Researcher: The target is the flagellar protein FliJ from Alkalimarinus, with this sequence: MRRSKRLQVVLELAKRKEDEALKAMQASQQNLRMQHDKLQELIRYQQEYQQALRDAFSTGATAANCATYQHFLSQVGGAIEQQQQVVSLAEEQLNKAKEHWQTLYEKQKGMGGLIDRFRDEEDLEIEKKEQKMIDELSQRKRT

The starting design is a 72-residue minibinder: RRRRRRRLRRIIEAALEFLEQLLEAFDQVSELRRNSGSGEDKEKAEEQLEDILPLARIAFRFFAFLIDQVLQ

In silico complex, binder last:
Amino acid sequence: MRRSKRLQVVLELAKRKEDEALKAMQASQQNLRMQHDKLQELIRYQQEYQQALRDAFSTGATAANCATYQHFLSQVGGAIEQQQQVVSLAEEQLNKAKEHWQTLYEKQKGMGGLIDRFRDEEDLEIEKKEQKMIDELSQRKRT
Amino acid sequence: RRRRRRRLRRIIEAALEFLEQLLEAFDQVSELRRNSGSGEDKEKAEEQLEDILPLARIAFRFFAFLIDQVLQ
Repeated sequence: MRRSKRLQVVLELAKRKEDEALKAMQASQQNLRMQHDKLQELIRYQQEYQQALRDAFSTGATAANCATYQHFLSQVGGAIEQQQQVVSLAEEQLNKAKEHWQTLYEKQKGMGGLIDRFRDEEDLEIEKKEQKMIDELSQRKRT
Repeated sequence: RRRRRRRLRRIIEAALEFLEQLLEAFDQVSELRRNSGSGEDKEKAEEQLEDILPLARIAFRFFAFLIDQVLQ
């Protein structure tokens, strides 16, 4: 079996590994999008609550339990802070998955180029052998 | 699985604590309304009660959102 054909099997395995890494990267992208959406929802609850508090205070109300309202805002703030860290970890994981995929993509592309070069060299050697044989047969017929 | 149950328990405990505080605030403002001697003071207490409801609704939705996140 030609060297380029044997290496083609290895290239197909490398392409499978690259495809698996691509799917893992896409899953990481979806996770980041989901975590970012959750963060935005938490920020929306915070903003809605703060607006409702401003409305309540603008009517001159003495908040009998101002500590209660501030306690809730503290809890929302804590959830936001925690979710910000989840988003940051999801970004880090996406970056790692992207680097892994890119490494495998570059390797399989380099291997493909090498295999193409070997195939061209092999084809050239076969053509040289065929031409030499044709020339030898033509010489025998004249003689 | 145990981390999910602990997180859920903490959210429910926080929601119950907040609900208890809201009910105390509601009772205090309701007493103020009943015991007010002037129409202006009663109207003020009525506005405070009306302002508590939107705050309670937002907090309820927030805790429900957190619980839903844990259950996903």

How does it sit?

Modeller: All structures and outcomes here come from comparing computed predictions, not from measurements. The binder's second helix supplies most of the interface. Its L55, I58, F62 and F65 follow a largely hydrophobic target surface that includes L42, Y45, Y49 and F72, while its R61 forms a salt bridge with target E48. From the first helix, F18 rests against target T68 and F72. This design is our initial reference.

Researcher: What does D51S/F63N do?

Modeller: Predicted affinity is lower. Binder S51 still meets target A56 but lacks the aspartate's hydrogen bond to T59, and N63 gives up the phenylalanine's contact with target F72. Either loss could contribute.

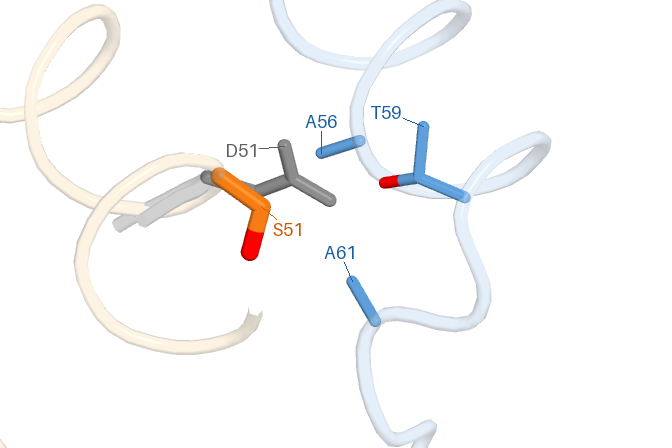
D51S beside target A56, T59 and A61, with the old side chain gray, the new one orange and target residues blue. Here and below, any dashes link polar atoms that lie close in one sampled model; the text follows the consensus of the predictions, so the two can differ.

Researcher: And Q28H/Q48H?

Modeller: The pair is predicted to be tolerated, with no clear gain, so the reference stays. Binder position 28 loses only glancing contacts with target A64 and N65, while position 48 trades packing against target A61 for a hydrogen bond to N65.

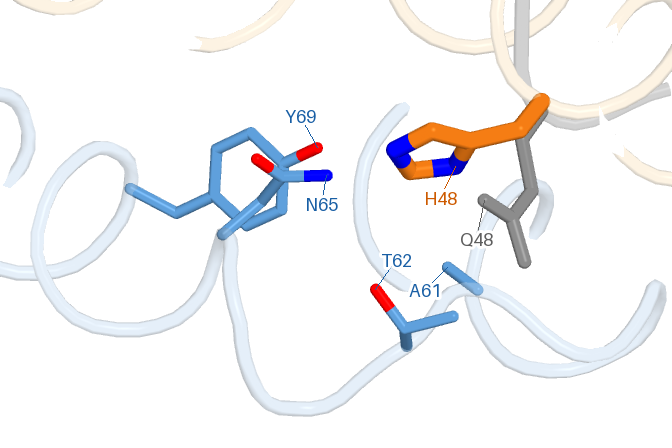
Q48H with target A61, T62, N65 and Y69.

Researcher: How does A14S/A59L fare?

Modeller: The modelled interface deteriorates. Binder A14 only grazes target Q75, whereas serine packs there and hydrogen-bonds to the backbone of F72. L59 keeps alanine's contact with target F72. However, the binder shifts, and its F18, L55 and F62 lose target T68, L53 and A79, respectively. Extra bulk near F72 may disturb the fit.

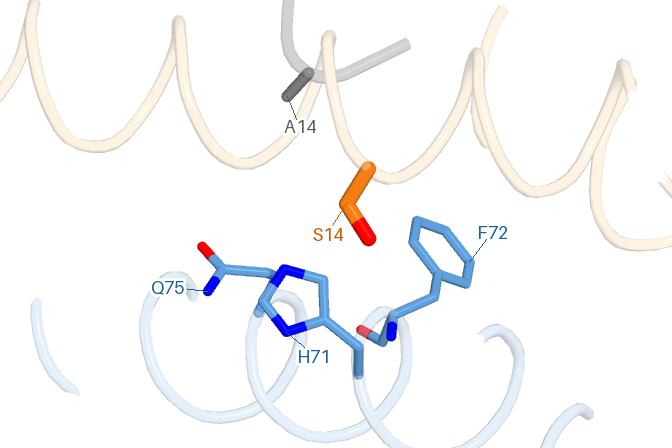
A14S with target H71, F72 and Q75.

Researcher: What about F62D/Q69Y?

Modeller: By the model, this variant is far less likely to bind. In the reference, binder F62 nestles among target L42, Y45, F72, V76 and A79, and Q69 meets target K38. The variant cannot be placed reliably, so its contacts are unknown, but burying a charged aspartate in that hydrophobic patch would probably be costly.

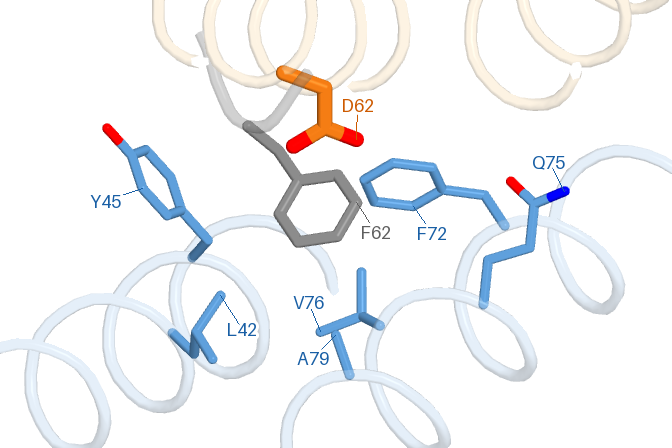
F62D laid onto the reference pose, near target L42, Y45, F72, V76 and A79.

Researcher: What happens with L22V/I52E?

Modeller: Predicted affinity is much lower. Binder V22 loses leucine's faint contact with target T68. E52 hydrogen-bonds to target N65 and Y69, where isoleucine only brushes Y69. Meanwhile, binder F62 loses target A79, and F63 loses target F72. The new bonds may not repay the cost of taking a carboxylate out of water.

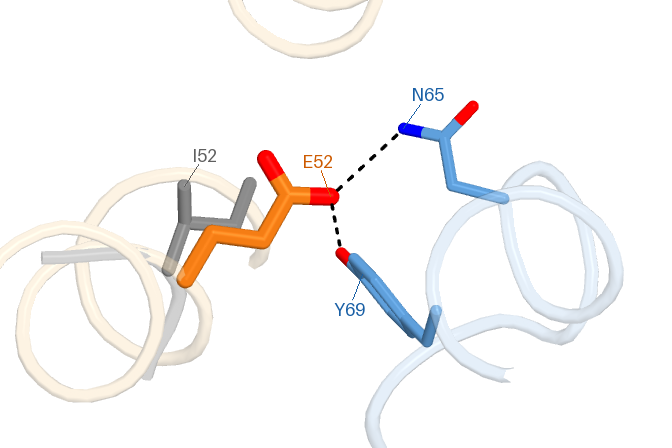
I52E with target N65 and Y69.

Researcher: And L22Y/D51S?

Modeller: The modelled interface improves, and this variant becomes the reference. Binder Y22 settles against target T68 and hydrogen-bonds to Y49, which leucine's side chain cannot do. S51 again loses the bond to target T59, and binder F65 parts from target K38. Tyrosine's reach and hydroxyl offer a plausible explanation, although neither change appears alone.

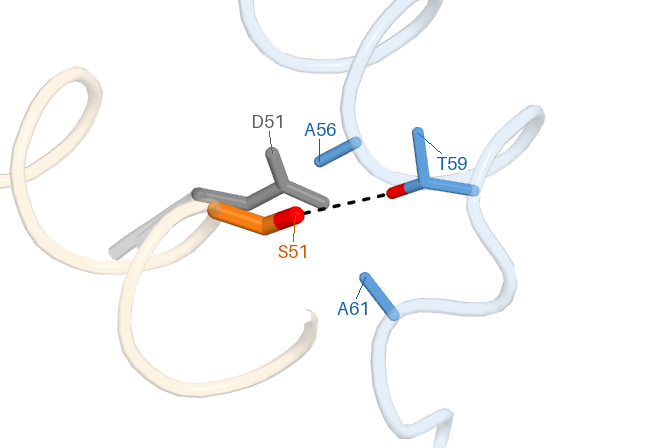
D51S with target A56, T59 and A61.

Researcher: What does P54R/L55M do on that background?

Modeller: It is predicted to be advantageous, and both changes join the reference. Binder P54 has no lasting target contact, whereas arginine lies against target A52 and forms a salt bridge with D55. M55 keeps leucine's target partners, Y49, A52, L53 and Y69, and binder F65 regains target K38. The charge pair may help, as may removing proline from a helix, but methionine's share cannot be separated.

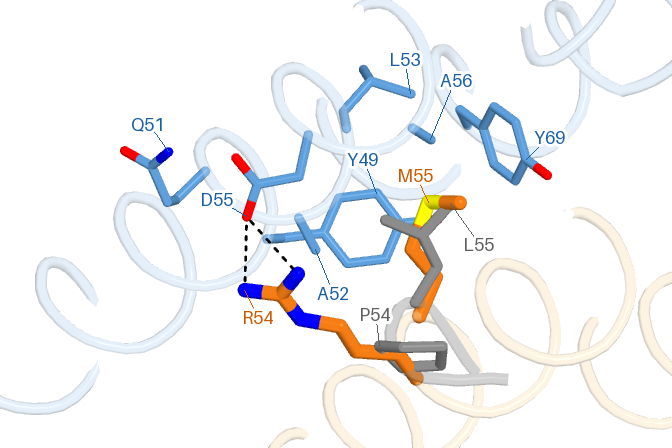
P54R/L55M with target Y49, A52, L53, D55 and Y69.

Researcher: How about I52F/A59L?

Modeller: Predicted affinity is far lower. Binder F52 remains at the fringe of target Y69, and L59 still meets target F72. Elsewhere, binder M55 gains target A56, but Y22 and R54 lose their packing with target T68 and A52. These modest differences do not readily explain so large a drop.

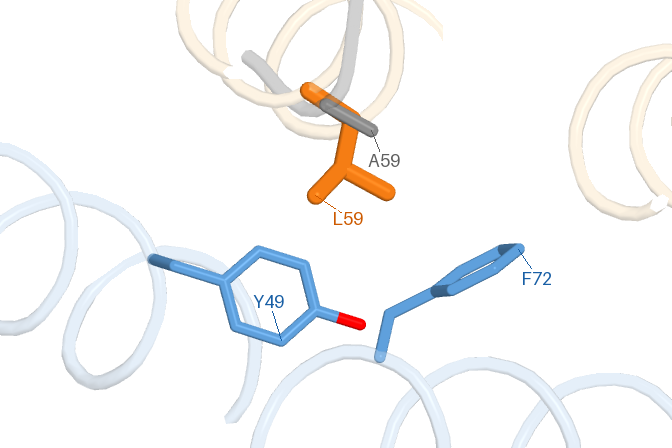
A59L with target Y49 and F72.

Researcher: What comes of R61M/F65K?

Modeller: The pair is predicted to be damaging. Binder M61 stays against target Y45 but cannot keep the salt bridge to E48. K65 forms a bridge to target E41 and retains Y45, yet loses the ring's contacts with K38 and L42. The new charge pair apparently does not cover the losses.

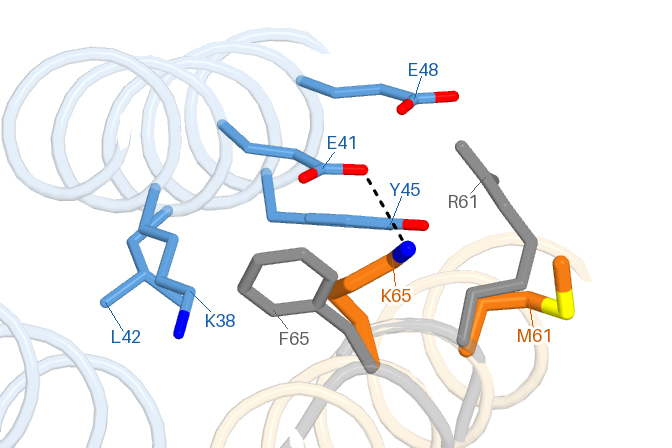
R61M/F65K with target K38, E41, L42, Y45 and E48.

Researcher: And R61S/F65P at the same positions?

Modeller: Binding becomes much less likely, by the model, and no dependable arrangement emerges. Serine cannot reproduce arginine's salt bridge to target E48, while proline removes the aromatic ring and may distort the binder's second helix.

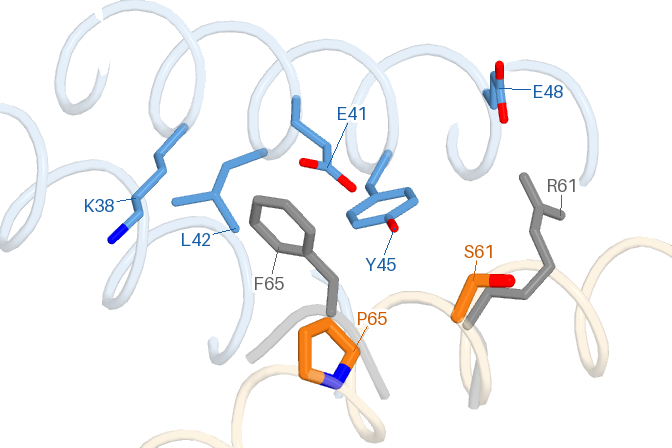
R61S/F65P with target K38, E41, L42, Y45 and E48.

Researcher: How does Y22M/F62L compare?

Modeller: The modelled interface deteriorates sharply. Binder M22 loses the hydrogen bond to target Y49 and the contact with T68, merely skimming Y69. L62 keeps target Y45, F72 and V76 but misses L42 and A79. The binder also moves, separating its F18 from target H71 and Q75 and breaking its R61 salt bridge. Hydrophobicity alone may be insufficient at these positions.

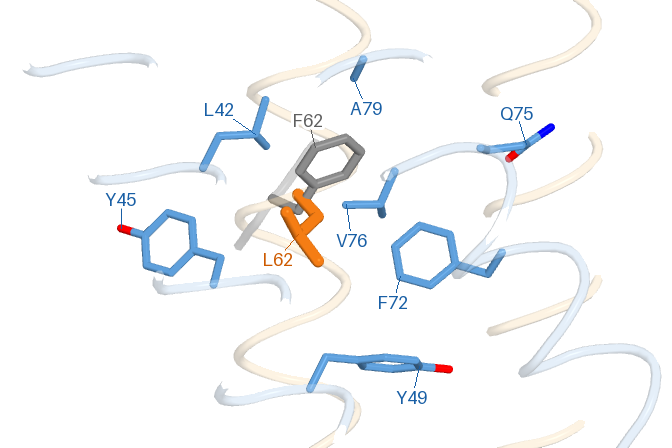
F62L with target L42, Y45, F72, V76 and A79.

Researcher: What about R61Y/F62K?

Modeller: It is predicted to be severely damaging, with no trustworthy placement to read contacts from. Tyrosine removes the charge that pairs with target E48, and lysine would bring a charge into the hydrophobic patch that binder F62 fills.

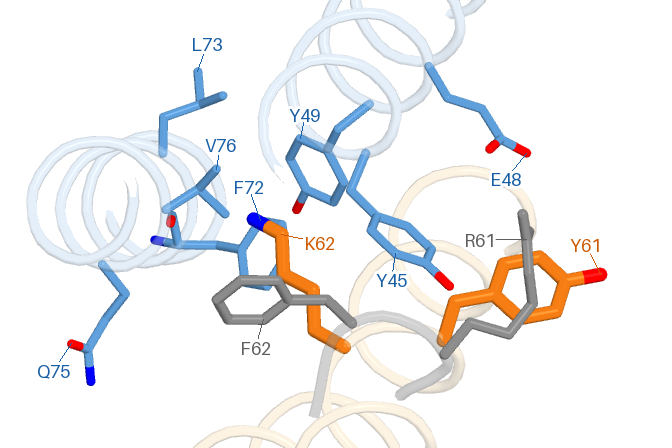
R61Y/F62K laid onto the reference pose, near target Y45, E48, F72 and V76.

Researcher: What is the effect of A14H/I58N?

Modeller: Predicted affinity falls steeply. Binder H14 turns a marginal contact with target Q75 into packing and a hydrogen bond, but N58 scarcely reaches target E48 and Y49, which isoleucine covers. Other contacts rearrange too: binder Q48 gains target T59, F18 exchanges target H71 and Q75 for Y49, and Y22 loses target T68. Lost nonpolar packing may outweigh the added hydrogen bonding.

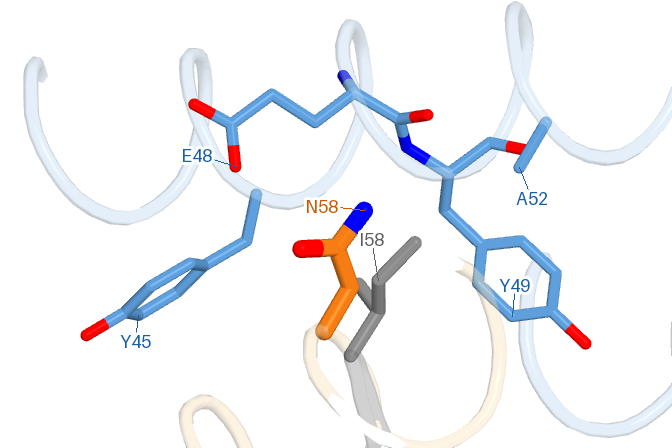
I58N with target Y45, E48, Y49 and A52.

Researcher: And F18Y/M55F?

Modeller: The model makes this variant less likely to bind. Binder F55 keeps methionine's partners and adds target A56. Y18, however, retains target T68 while losing H71, F72 and Q75, and binder Y22 loses its bond to target Y49 and its packing with T68. The larger side chains may unsettle the first helix.

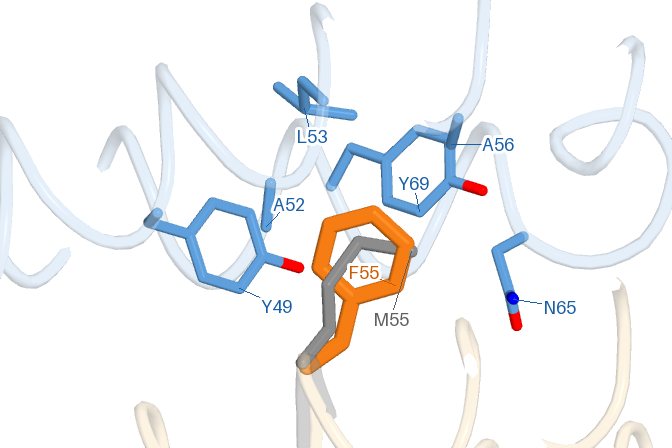
M55F with target Y49, A52, L53, A56 and Y69.

Researcher: How does R54V/F62L fare?

Modeller: Predicted affinity is much lower. Binder V54 loses the salt bridge to target D55 and hardly reaches A52. L62 again misses target L42 and A79, while binder F18 loses target H71 and Q75, and Y22 its bond to target Y49. Both F62L variants suffer heavily, suggesting that the ring matters, though each also changes another contact residue.

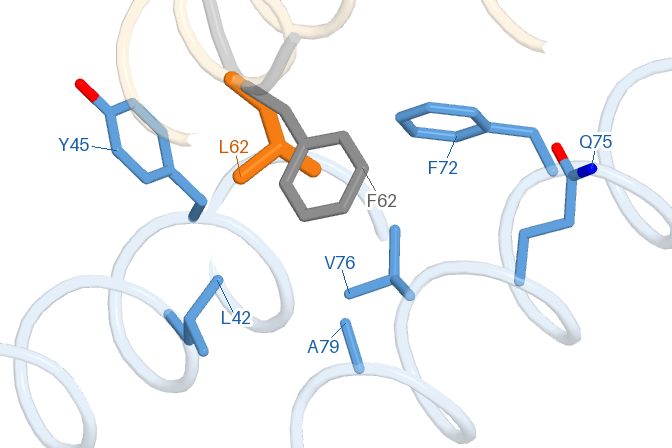
F62L with target L42, Y45, F72, Q75, V76 and A79.

Researcher: What does F18I/F63Y do?

Modeller: Predicted affinity is essentially unchanged, and the reference stays. Binder I18 keeps target H71 and F72 but loses T68 and Q75. Y63 preserves the ring's contact with target F72 and adds a hydrogen bond to Q75, so gain and loss may balance.

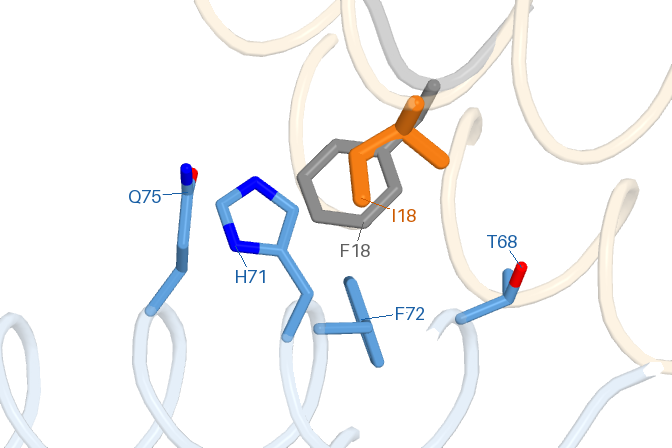
F18I with target T68, H71, F72 and Q75.

Researcher: Which design is best overall?

Modeller: The one carrying L22Y/D51S/P54R/L55M. Its interface is confidently modelled, and its predicted affinity is far higher than the starting design's. Its sequence is: RRRRRRRLRRIIEAALEFLEQYLEAFDQVSELRRNSGSGEDKEKAEEQLESILRMARIAFRFFAFLIDQVLQ

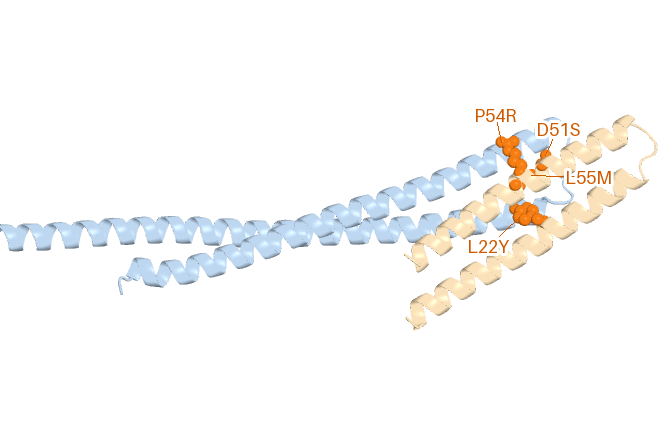
The final complex, with the target pale blue, the binder pale orange and side chains that differ from the start as orange spheres.

Researcher: What does this target want from a binder?

Modeller: The changes come in pairs, so individual preferences are inferences. The predictions favor a hydrophobic stripe on the binder's second helix: F62 in the patch around target L42, Y45 and F72, flanked by F65, I58 and methionine or leucine at 55. Alongside it, they favor arginines at 54 and 61, facing target D55 and E48. On the first helix, they favor Y22 bonding to target Y49 and a nonpolar residue at 18 against target F72, which an aromatic ring at binder position 63 also suits.

They disfavor charge or a smaller side chain at binder position 62, asparagine at 58 or 63, leucine in place of A59, and lysine or proline at 65. In these models, a new hydrogen bond or salt bridge does not rescue a variant that gives up packing at the center of the stripe.